# Editing a minibinder against a DinB-like protein

A histidine on one of the target's helices stands out in this binding site, with side chains from the binder's first and third helices meeting around its ring. The target was a DinB-like domain-containing protein from Planococcaceae, and the starting design was a three-helix minibinder of 67 residues. All structures and effects on binding described here were calculated, and would have to be tested in the laboratory.

Target sequence: MNTYLRNTFHQIQFTINSIKALIEIVDESDFQIAPIEKKRTVGELVSHLAIICKADLRIIGQASMEEMNAFYELNTVNSKKEMLEQLNEGYEELVCYYESIPDVINTVTSYWGTTYSYFEWLLEILAHLNHHRAQLHLYITLLGKEQAVMLFE

Starting binder sequence: HLSEEEREDEAEDMYQQFVILARSFAAAEDGDDEEDDRLFNAFQDFLDRLKAARGRLSRFFDDWDAH

This is the structural model for those sequences.
């Protein structure tokens, strides 16, 4: 694996570990709360975060809209244990997929027509994880939970 | 009504993550110089797109999540 890929996966792994730490702070009794009106509940946000790697990897693998809809239906998770498991599995799937790519500068097009290189798609996944981590961090703050999670290396 | 202030913190946090990544690339050595150059250019292209979305990151990812 090229050093650029290895360093990017190191940041993805750090981000996932910090997300797992934030999820540990959340109580399952809070899952029904929508801390911001008309936005996701806590449970909906954590469930979405848990499957980002698996979902985005399938998009990179050229899944159709119908295949993605089926994926979301089959991979809704409702417990912190399942959410943590999905994060770990998603990271491992992502690493394995990228180890198999001969040249990550080659491009792939999503079902809605966006074309990026495999490397650019990996950077999008890191940004996607960071975005929803920031939302979860905000939710935890709004819920008044104590937090001492390191968000940056 | 803390959303705007928290959005600015989110944008700063996002860019900090990519600053850390960029520093790791600057410390990298060895390997295929042509491959590294292409990957660095792809990183710069991505960073330019992310910067263009600044102030609109929530909308950018809301659009992405719709897929």
């Amino acid at each position: 694996m090229n050093t650029y890929l290895r360093n990017t996966f190191h940041q993805i792994q750090f981000t996932i570990n910090s997300i797992k730490a934030l999820i540990e702070i959340v109580d399952e009794s809070d899952f029904q709360i929508a801390p911001i009106e008309k936005k996701r509940t806590v449970g909906e946000l954590v469930s979405h975060l848990a499957i980002i790697c698996k979902a985005d990897l399938r998009i990179i693998g050229q899944a159709s809209m119908e295949e993605m809809n089926a994926f979301y239906e089959l991979n809704t998770v409702n417990s912190k244990k399942e959410m943590l498991e999905q994060l770990n599995e998603g990271y491992e799937e992502l690493v394995c997929y990228y180890e198999s790519i001969p040249d990550v500068i080659n491009t792939v097009t999503s079902y809605w027509g966006t074309t990026y290189s495999y490397f650019e798609w990996l950077l999008e996944i890191l940004a996607h994880l960071n975005h929803h981590r920031a939302q979860l961090h905000l939710y935890i703050t709004l819920l008044g939970k104590e937090q001492a999670v390191m968000l940056f290396e | 009504h803390l959303s705007e202030e928290e959005r600015e913190d989110e944008a700063e946090d996002m860019y900090q993550q990519f600053v850390i990544l960029a520093r790791s690339f600057a410390a990298a050595e060895d390997g295929d110089d042509e491959e590294d150059d292409r990957l660095f250019n792809a990183f710069q292209d991505f960073l330019d797109r992310l910067k263009a979305a600044r102030g609109r990151l929530s909308r950018f990812f809301d659009d992405w999540d719709a897929h």

That histidine, target His131, hydrogen-bonded to binder Glu10 and lay against binder Met14 and Phe61. Beside it, binder Phe18, Phe43 and Phe46 gathered around target Leu123, while binder Arg49 paired with target Glu120 and Glu124. Every edit was made in the binder, and each trial was compared with the baseline, the best design up to that point.

## The Tyr4 end and the central helical face

Trial 1, F25L+F60Y, greatly decreased predicted affinity. In helix 1, binder Phe25 had rested on target Tyr4, Asn7 and Phe119, and the smaller leucine no longer reached Phe119. In helix 3, Phe60 had only grazed the target, and tyrosine made no lasting contact. The added hydroxyl may have disturbed the binder's own packing, but the edits were not separated.

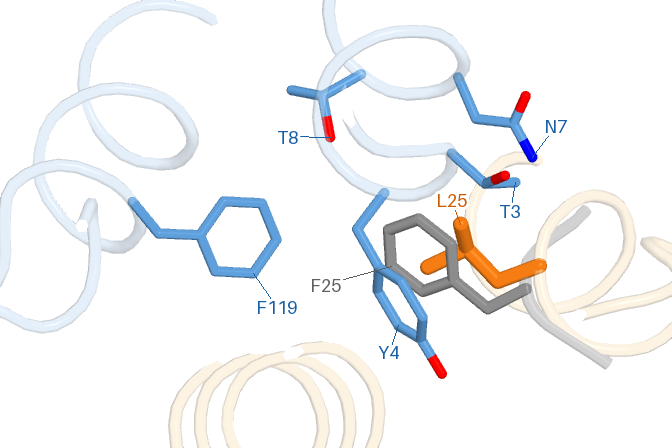
F25L near target Tyr4, Asn7 and Phe119, with the old side chain in gray, the new one in orange and target residues in blue. These views use one predicted model apiece and draw its polar contacts as dashes; the text goes by what most predictions agree on, which may be fewer bonds.

In trial 2, D13Q+D36S was predicted to be strongly deleterious. Binder Asp13 had touched target Phe152, while Asp36 in helix 2 had hydrogen-bonded to target Asn2 and lain against Tyr4. Serine is shorter and uncharged, so it may not have sustained that bond, although the variant could not be placed reliably enough to tell.

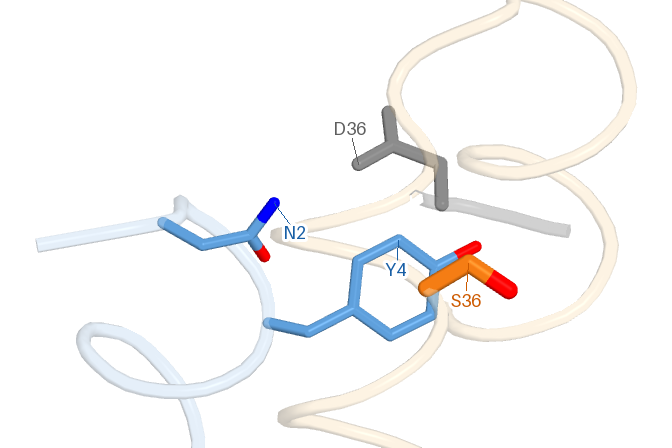
D36S beside target Asn2 and Tyr4, with the variant laid onto the earlier design's pose.

Predicted binding was weaker with E6L+F25L+H67R in trial 3. Binder Leu6 touched target Leu138 as glutamate had, while Leu25 again missed Phe119 and its neighbor Ser24 lost side-chain contact with target Asn7. At the binder's C terminus, Arg67 kept the histidine's contact with target Trp112, reached His128 and formed salt bridges with Asp56 and Glu124. These new charge pairs did not translate into an overall gain.

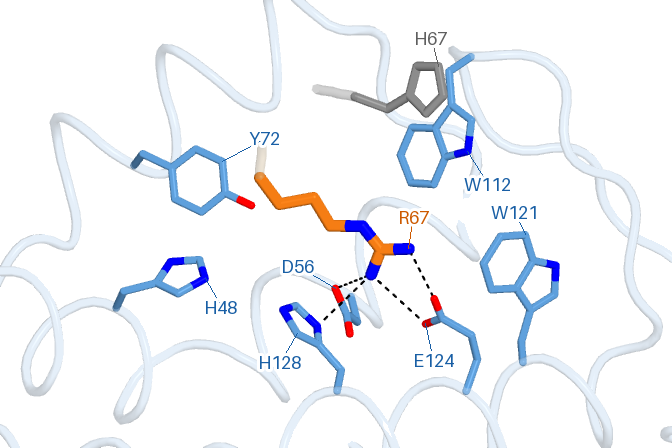
H67R among target Asp56, Trp112, Glu124 and His128, with the old binder laid onto the new pose.

The calculation strongly disfavored trial 4, F18W+F40N+F61L. Binder Phe18 had covered target Leu123, Leu126 and Ala127, Phe40 had met Tyr4, and Phe61 had spanned Ala127, His128 and His131. No dependable binding mode emerged. Crowding by tryptophan, or lost hydrophobic surface with asparagine and leucine, could each have contributed.

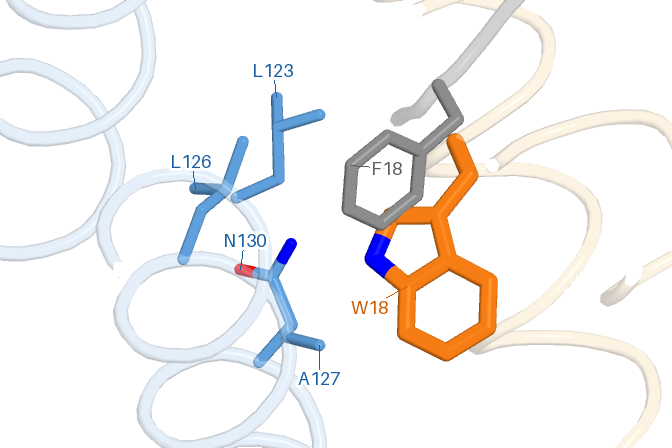
F18W facing target Leu123, Leu126 and Ala127.

Trial 5, L21I+L39Y+H67L, lowered predicted affinity. Binder Leu21 had contacted target Asn7, Thr8 and Gln11, but isoleucine retained only Gln11, and binder Gln17 lost its hydrogen bond to that residue. Tyr39 added target Val104 and Ile105 to the leucine's partners, and Leu67 moved from Trp112 to His131. The looser fit of helix 1 may have outweighed the wider reach of the tyrosine.

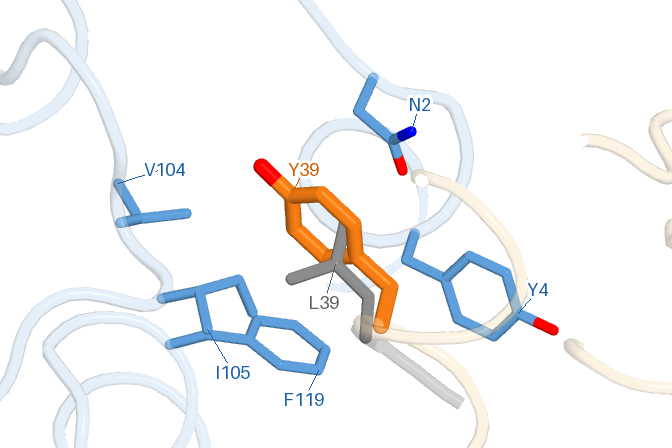
L39Y among target Asn2, Tyr4, Val104, Ile105 and Phe119.

## Helix 2 and the edges of the site

R38M+A42F was predicted to be deleterious in trial 6. Binder Met38 stayed on target Ile105 but lacked the arginine's salt bridge to Asp103, which now lay near the like-charged binder Glu35. Where Ala42 had touched only target Glu120, phenylalanine also reached Ile105, Ser117 and Phe119. Poorer charge matching or an awkward fit of the ring might explain the result.

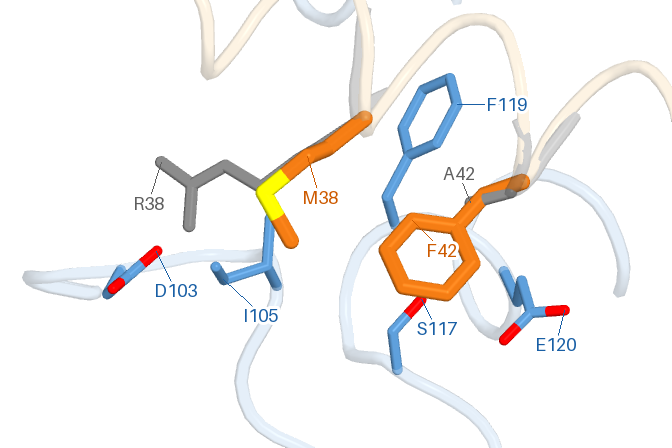
A42F and R38M near target Asp103, Ile105, Ser117, Phe119 and Glu120.

Trial 7, E6Q+F40Y, was predicted to be neutral, and the baseline was retained. Binder Gln6 still met target Leu138, and Tyr40 still met target Tyr4. Both edits roughly preserved side-chain shape, which probably explains why they were tolerated.

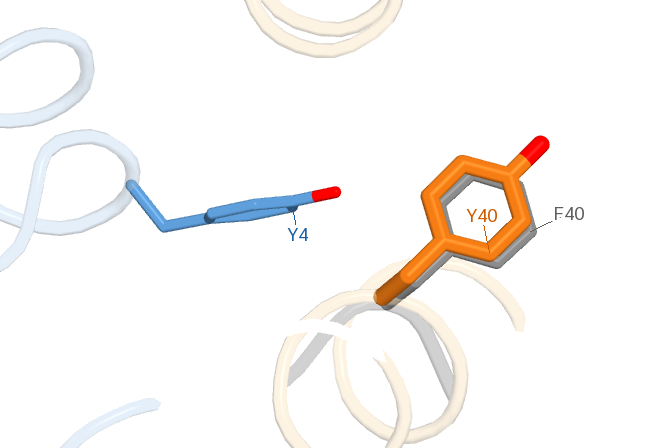
F40Y next to target Tyr4.

With E29F in trial 8, predicted affinity decreased. Binder Glu29, in the loop after helix 1, had no stable partner on the target. Phenylalanine merely brushed target Tyr4, and binder Ala42 lost contact with Glu120. The edit apparently put a hydrophobic ring where little of it could be buried.

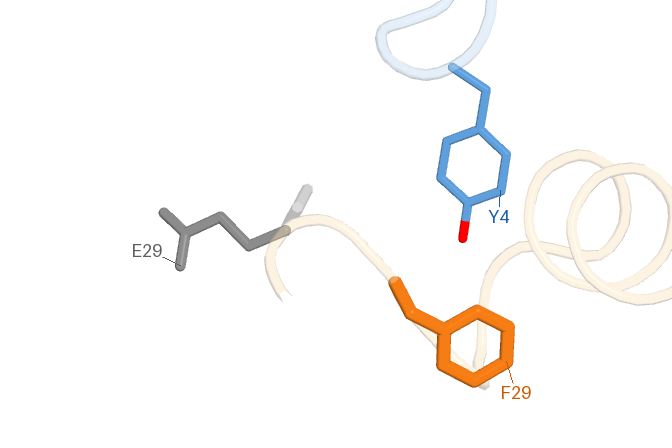
E29F near target Tyr4, with the old binder laid onto the new pose.

In trial 9, E35K+R49F made predicted binding much weaker. Binder Glu35 had been only marginally in touch with target Asn2, whereas Arg49 had hydrogen-bonded to Tyr116 and formed salt bridges with Glu120 and Glu124. The variant's position was uncertain. Phenylalanine cannot balance those carboxylates, making R49F the likelier cause, though it was not tested alone.

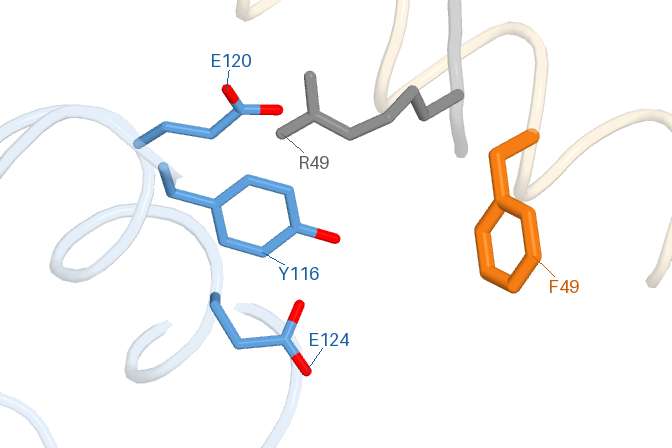
R49F beside target Tyr116, Glu120 and Glu124.

F43Y+F46V+R49H, in trial 10, also brought a large decrease in predicted affinity and left no trustworthy arrangement to inspect. Binder Phe43 and Phe46 had both rested on target Leu123, with Phe46 extending to Glu124. The edits added a hydroxyl beside that leucine, removed a ring and replaced arginine with a shorter, mostly uncharged residue. Any of these could have undermined helix 2.

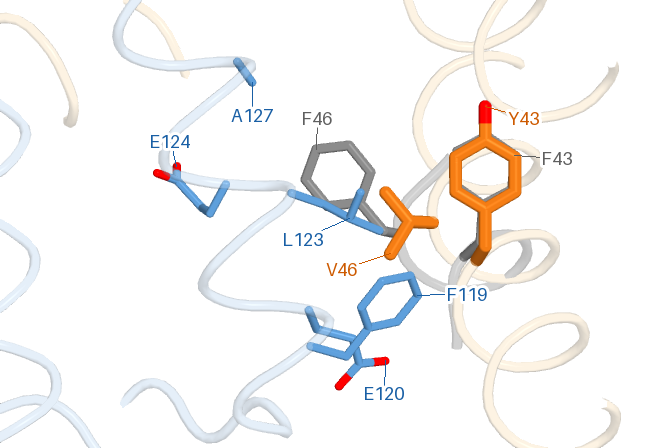
F46V and F43Y near target Phe119, Glu120, Leu123 and Glu124.

## Around His131 and Phe152

Trial 11, M14V, increased predicted affinity and became the baseline. Valine kept the methionine's contacts with target Ala127, Asn130 and His131. Binder Asp13 gained contact with target Ala134, although Glu10 lost its hydrogen bond to His131. A compact, less flexible side chain may have let helix 1 settle more comfortably against the target helix.

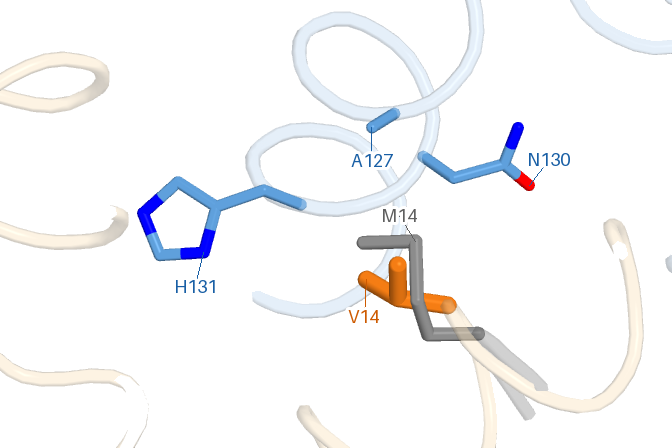
M14V against target Ala127, Asn130 and His131.

Trial 12 added E6D+F46L, which the calculation heavily disfavored. Binder Glu6 had no persistent contact in this baseline, nor did aspartate. Phe46 had spread across target Tyr116, Glu120, Leu123 and Glu124, but leucine kept only Leu123 and Glu124. The lost aromatic coverage was the more evident explanation, although aspartate also suits a helix less well than glutamate.

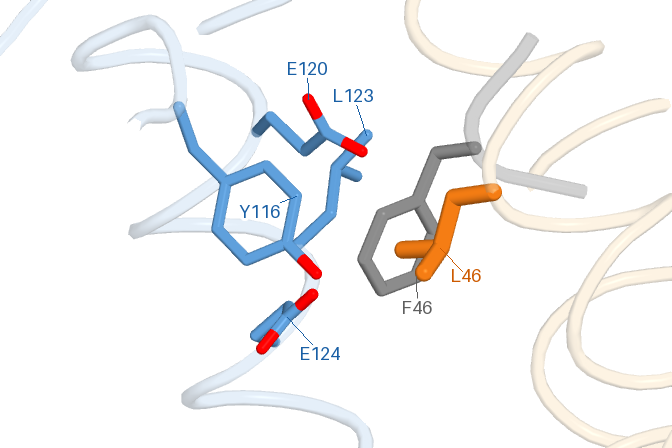
F46L near target Tyr116, Glu120, Leu123 and Glu124.

D13Q alone, in trial 13, left predicted binding essentially unchanged and was not adopted. Glutamine touched target Ala134 and Phe152 just as aspartate had. This tolerance pointed to D36S as the probable liability in trial 2, though the baselines differed.

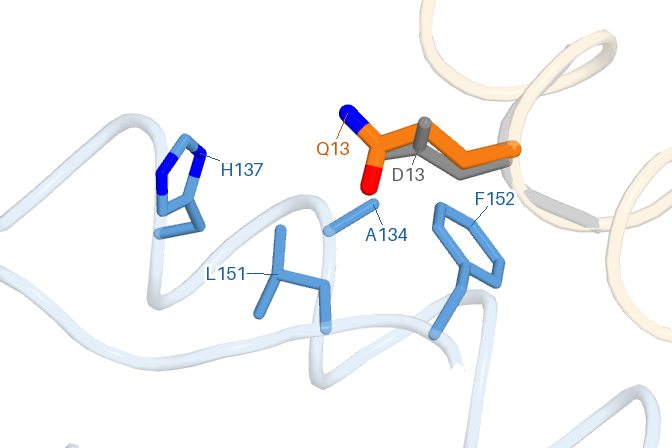
D13Q beside target Ala134 and Phe152.

In trial 14, E6L+W64M was predicted to be beneficial, and both edits were carried forward. Binder Leu6 engaged target Ile36 and Leu138, hydrophobic partners well suited to it. In helix 3, Trp64 had hydrogen-bonded to target Glu124 and touched Ala127, His128 and His131, whereas methionine lay against Trp112 and Trp121. Binder Asp13 also gained a hydrogen bond to target Asn130. Neither edit could take sole credit, and E6L had earlier been part of a disfavored combination.

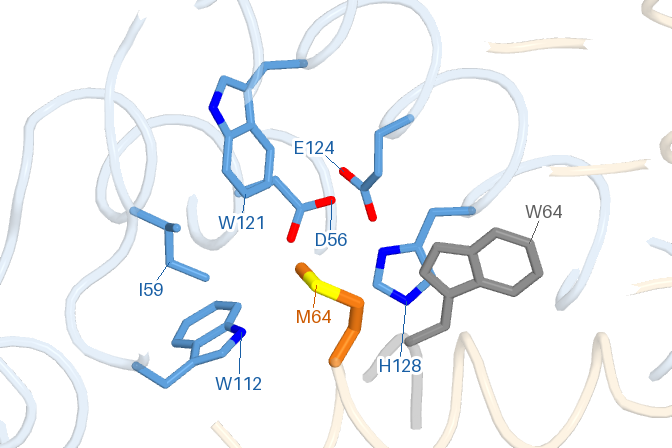
W64M among target Trp112, Trp121, Glu124 and His128, with the old binder laid onto the new pose.

Predicted binding was stronger with E10S+D13Q+F25L in trial 15, and this variant became the baseline. Binder Glu10 had lain across target His131, Ala134 and Gln135; serine touched only His131 but hydrogen-bonded to it. Gln13 kept Ala134 and Phe152 while giving up the aspartate's bonds to Asn130 and Arg133, and Leu25 once more lacked Phe119. Binder Leu2 and Leu6 gained target Ile36 and Gln135, respectively. The small serine may have improved the seating of helix 1, but its effect was not isolated. F25L was evidently acceptable in this setting.

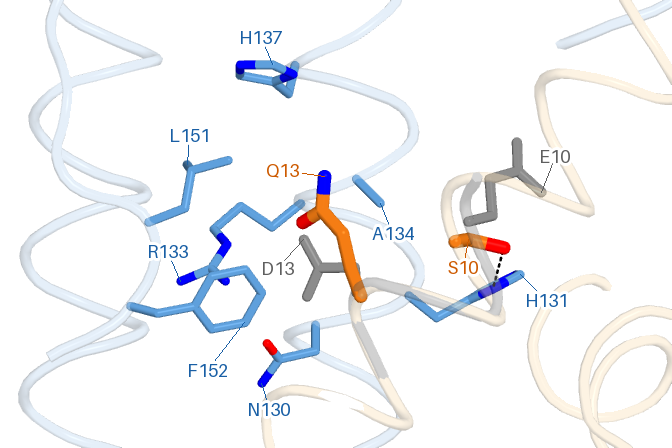
D13Q and E10S near target Asn130, His131, Arg133, Ala134 and Phe152.

I20K, in trial 16, reduced predicted affinity. Binder Ile20 had rested on target Phe152, whereas lysine turned to Glu153 and hydrogen-bonded to its backbone. Farther along helix 1, Leu21 lost target Thr8 and Ser24 lost its backbone hydrogen bond to Asn7. An exposed polar bond was probably a poor exchange for hydrophobic contact with the ring.

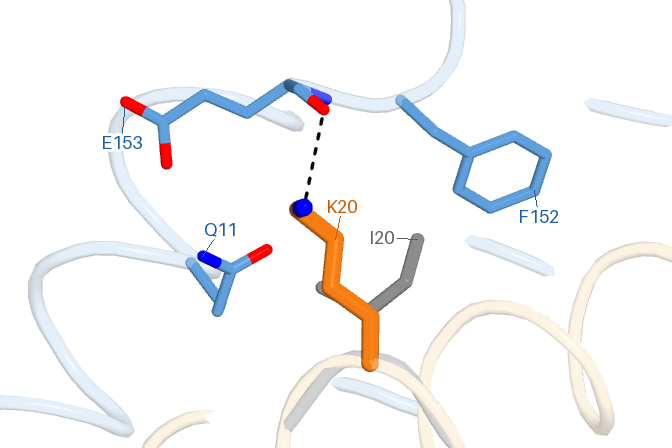
I20K near target Gln11, Phe152 and Glu153.

## The interface as a whole

The best design came from trial 15 and carried E6L+E10S+D13Q+M14V+F25L+W64M. Its predicted binding was much stronger than that of the starting design, and its interface was modelled with confidence. In this model, binder Met64 lay against target Ala127, His128 and His131, so its earlier tryptophan contacts had not persisted.

Final binder sequence: HLSEELREDSAEQVYQQFVILARSLAAAEDGDDEEDDRLFNAFQDFLDRLKAARGRLSRFFDDMDAH

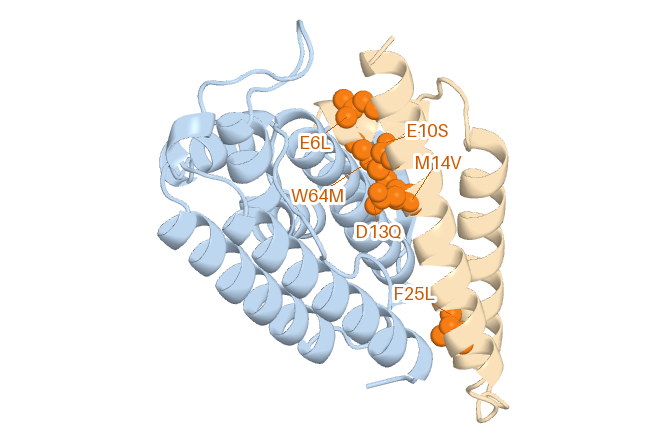
The final complex, with the target in pale blue, the binder in pale orange and side chains that differ from the start as orange spheres.

The predictions favored compact binder side chains against target His131: valine at 14 and, within a combined edit, hydrogen-bonding serine at 10. Leucine at 6, facing target Ile36 and Leu138, was favored together with methionine at 64. Around target Leu123, the calculations supported keeping binder Phe18, Phe43 and Phe46, with positively charged Arg49 opposite target Glu120. They likewise supported Asp36 at target Asn2 and a hydrophobic residue at 20 against target Phe152. Position 13 accepted aspartate or glutamine, and position 40 accepted phenylalanine or tyrosine.

The changes to avoid, on these predictions, were shrinking Phe46, removing the charge at 49, placing lysine at 20 and adding a poorly buried ring at 29. Only the latter two were tested singly. Extra reach from large side chains at 39, 42 or 67 brought no predicted gain in the combinations tried.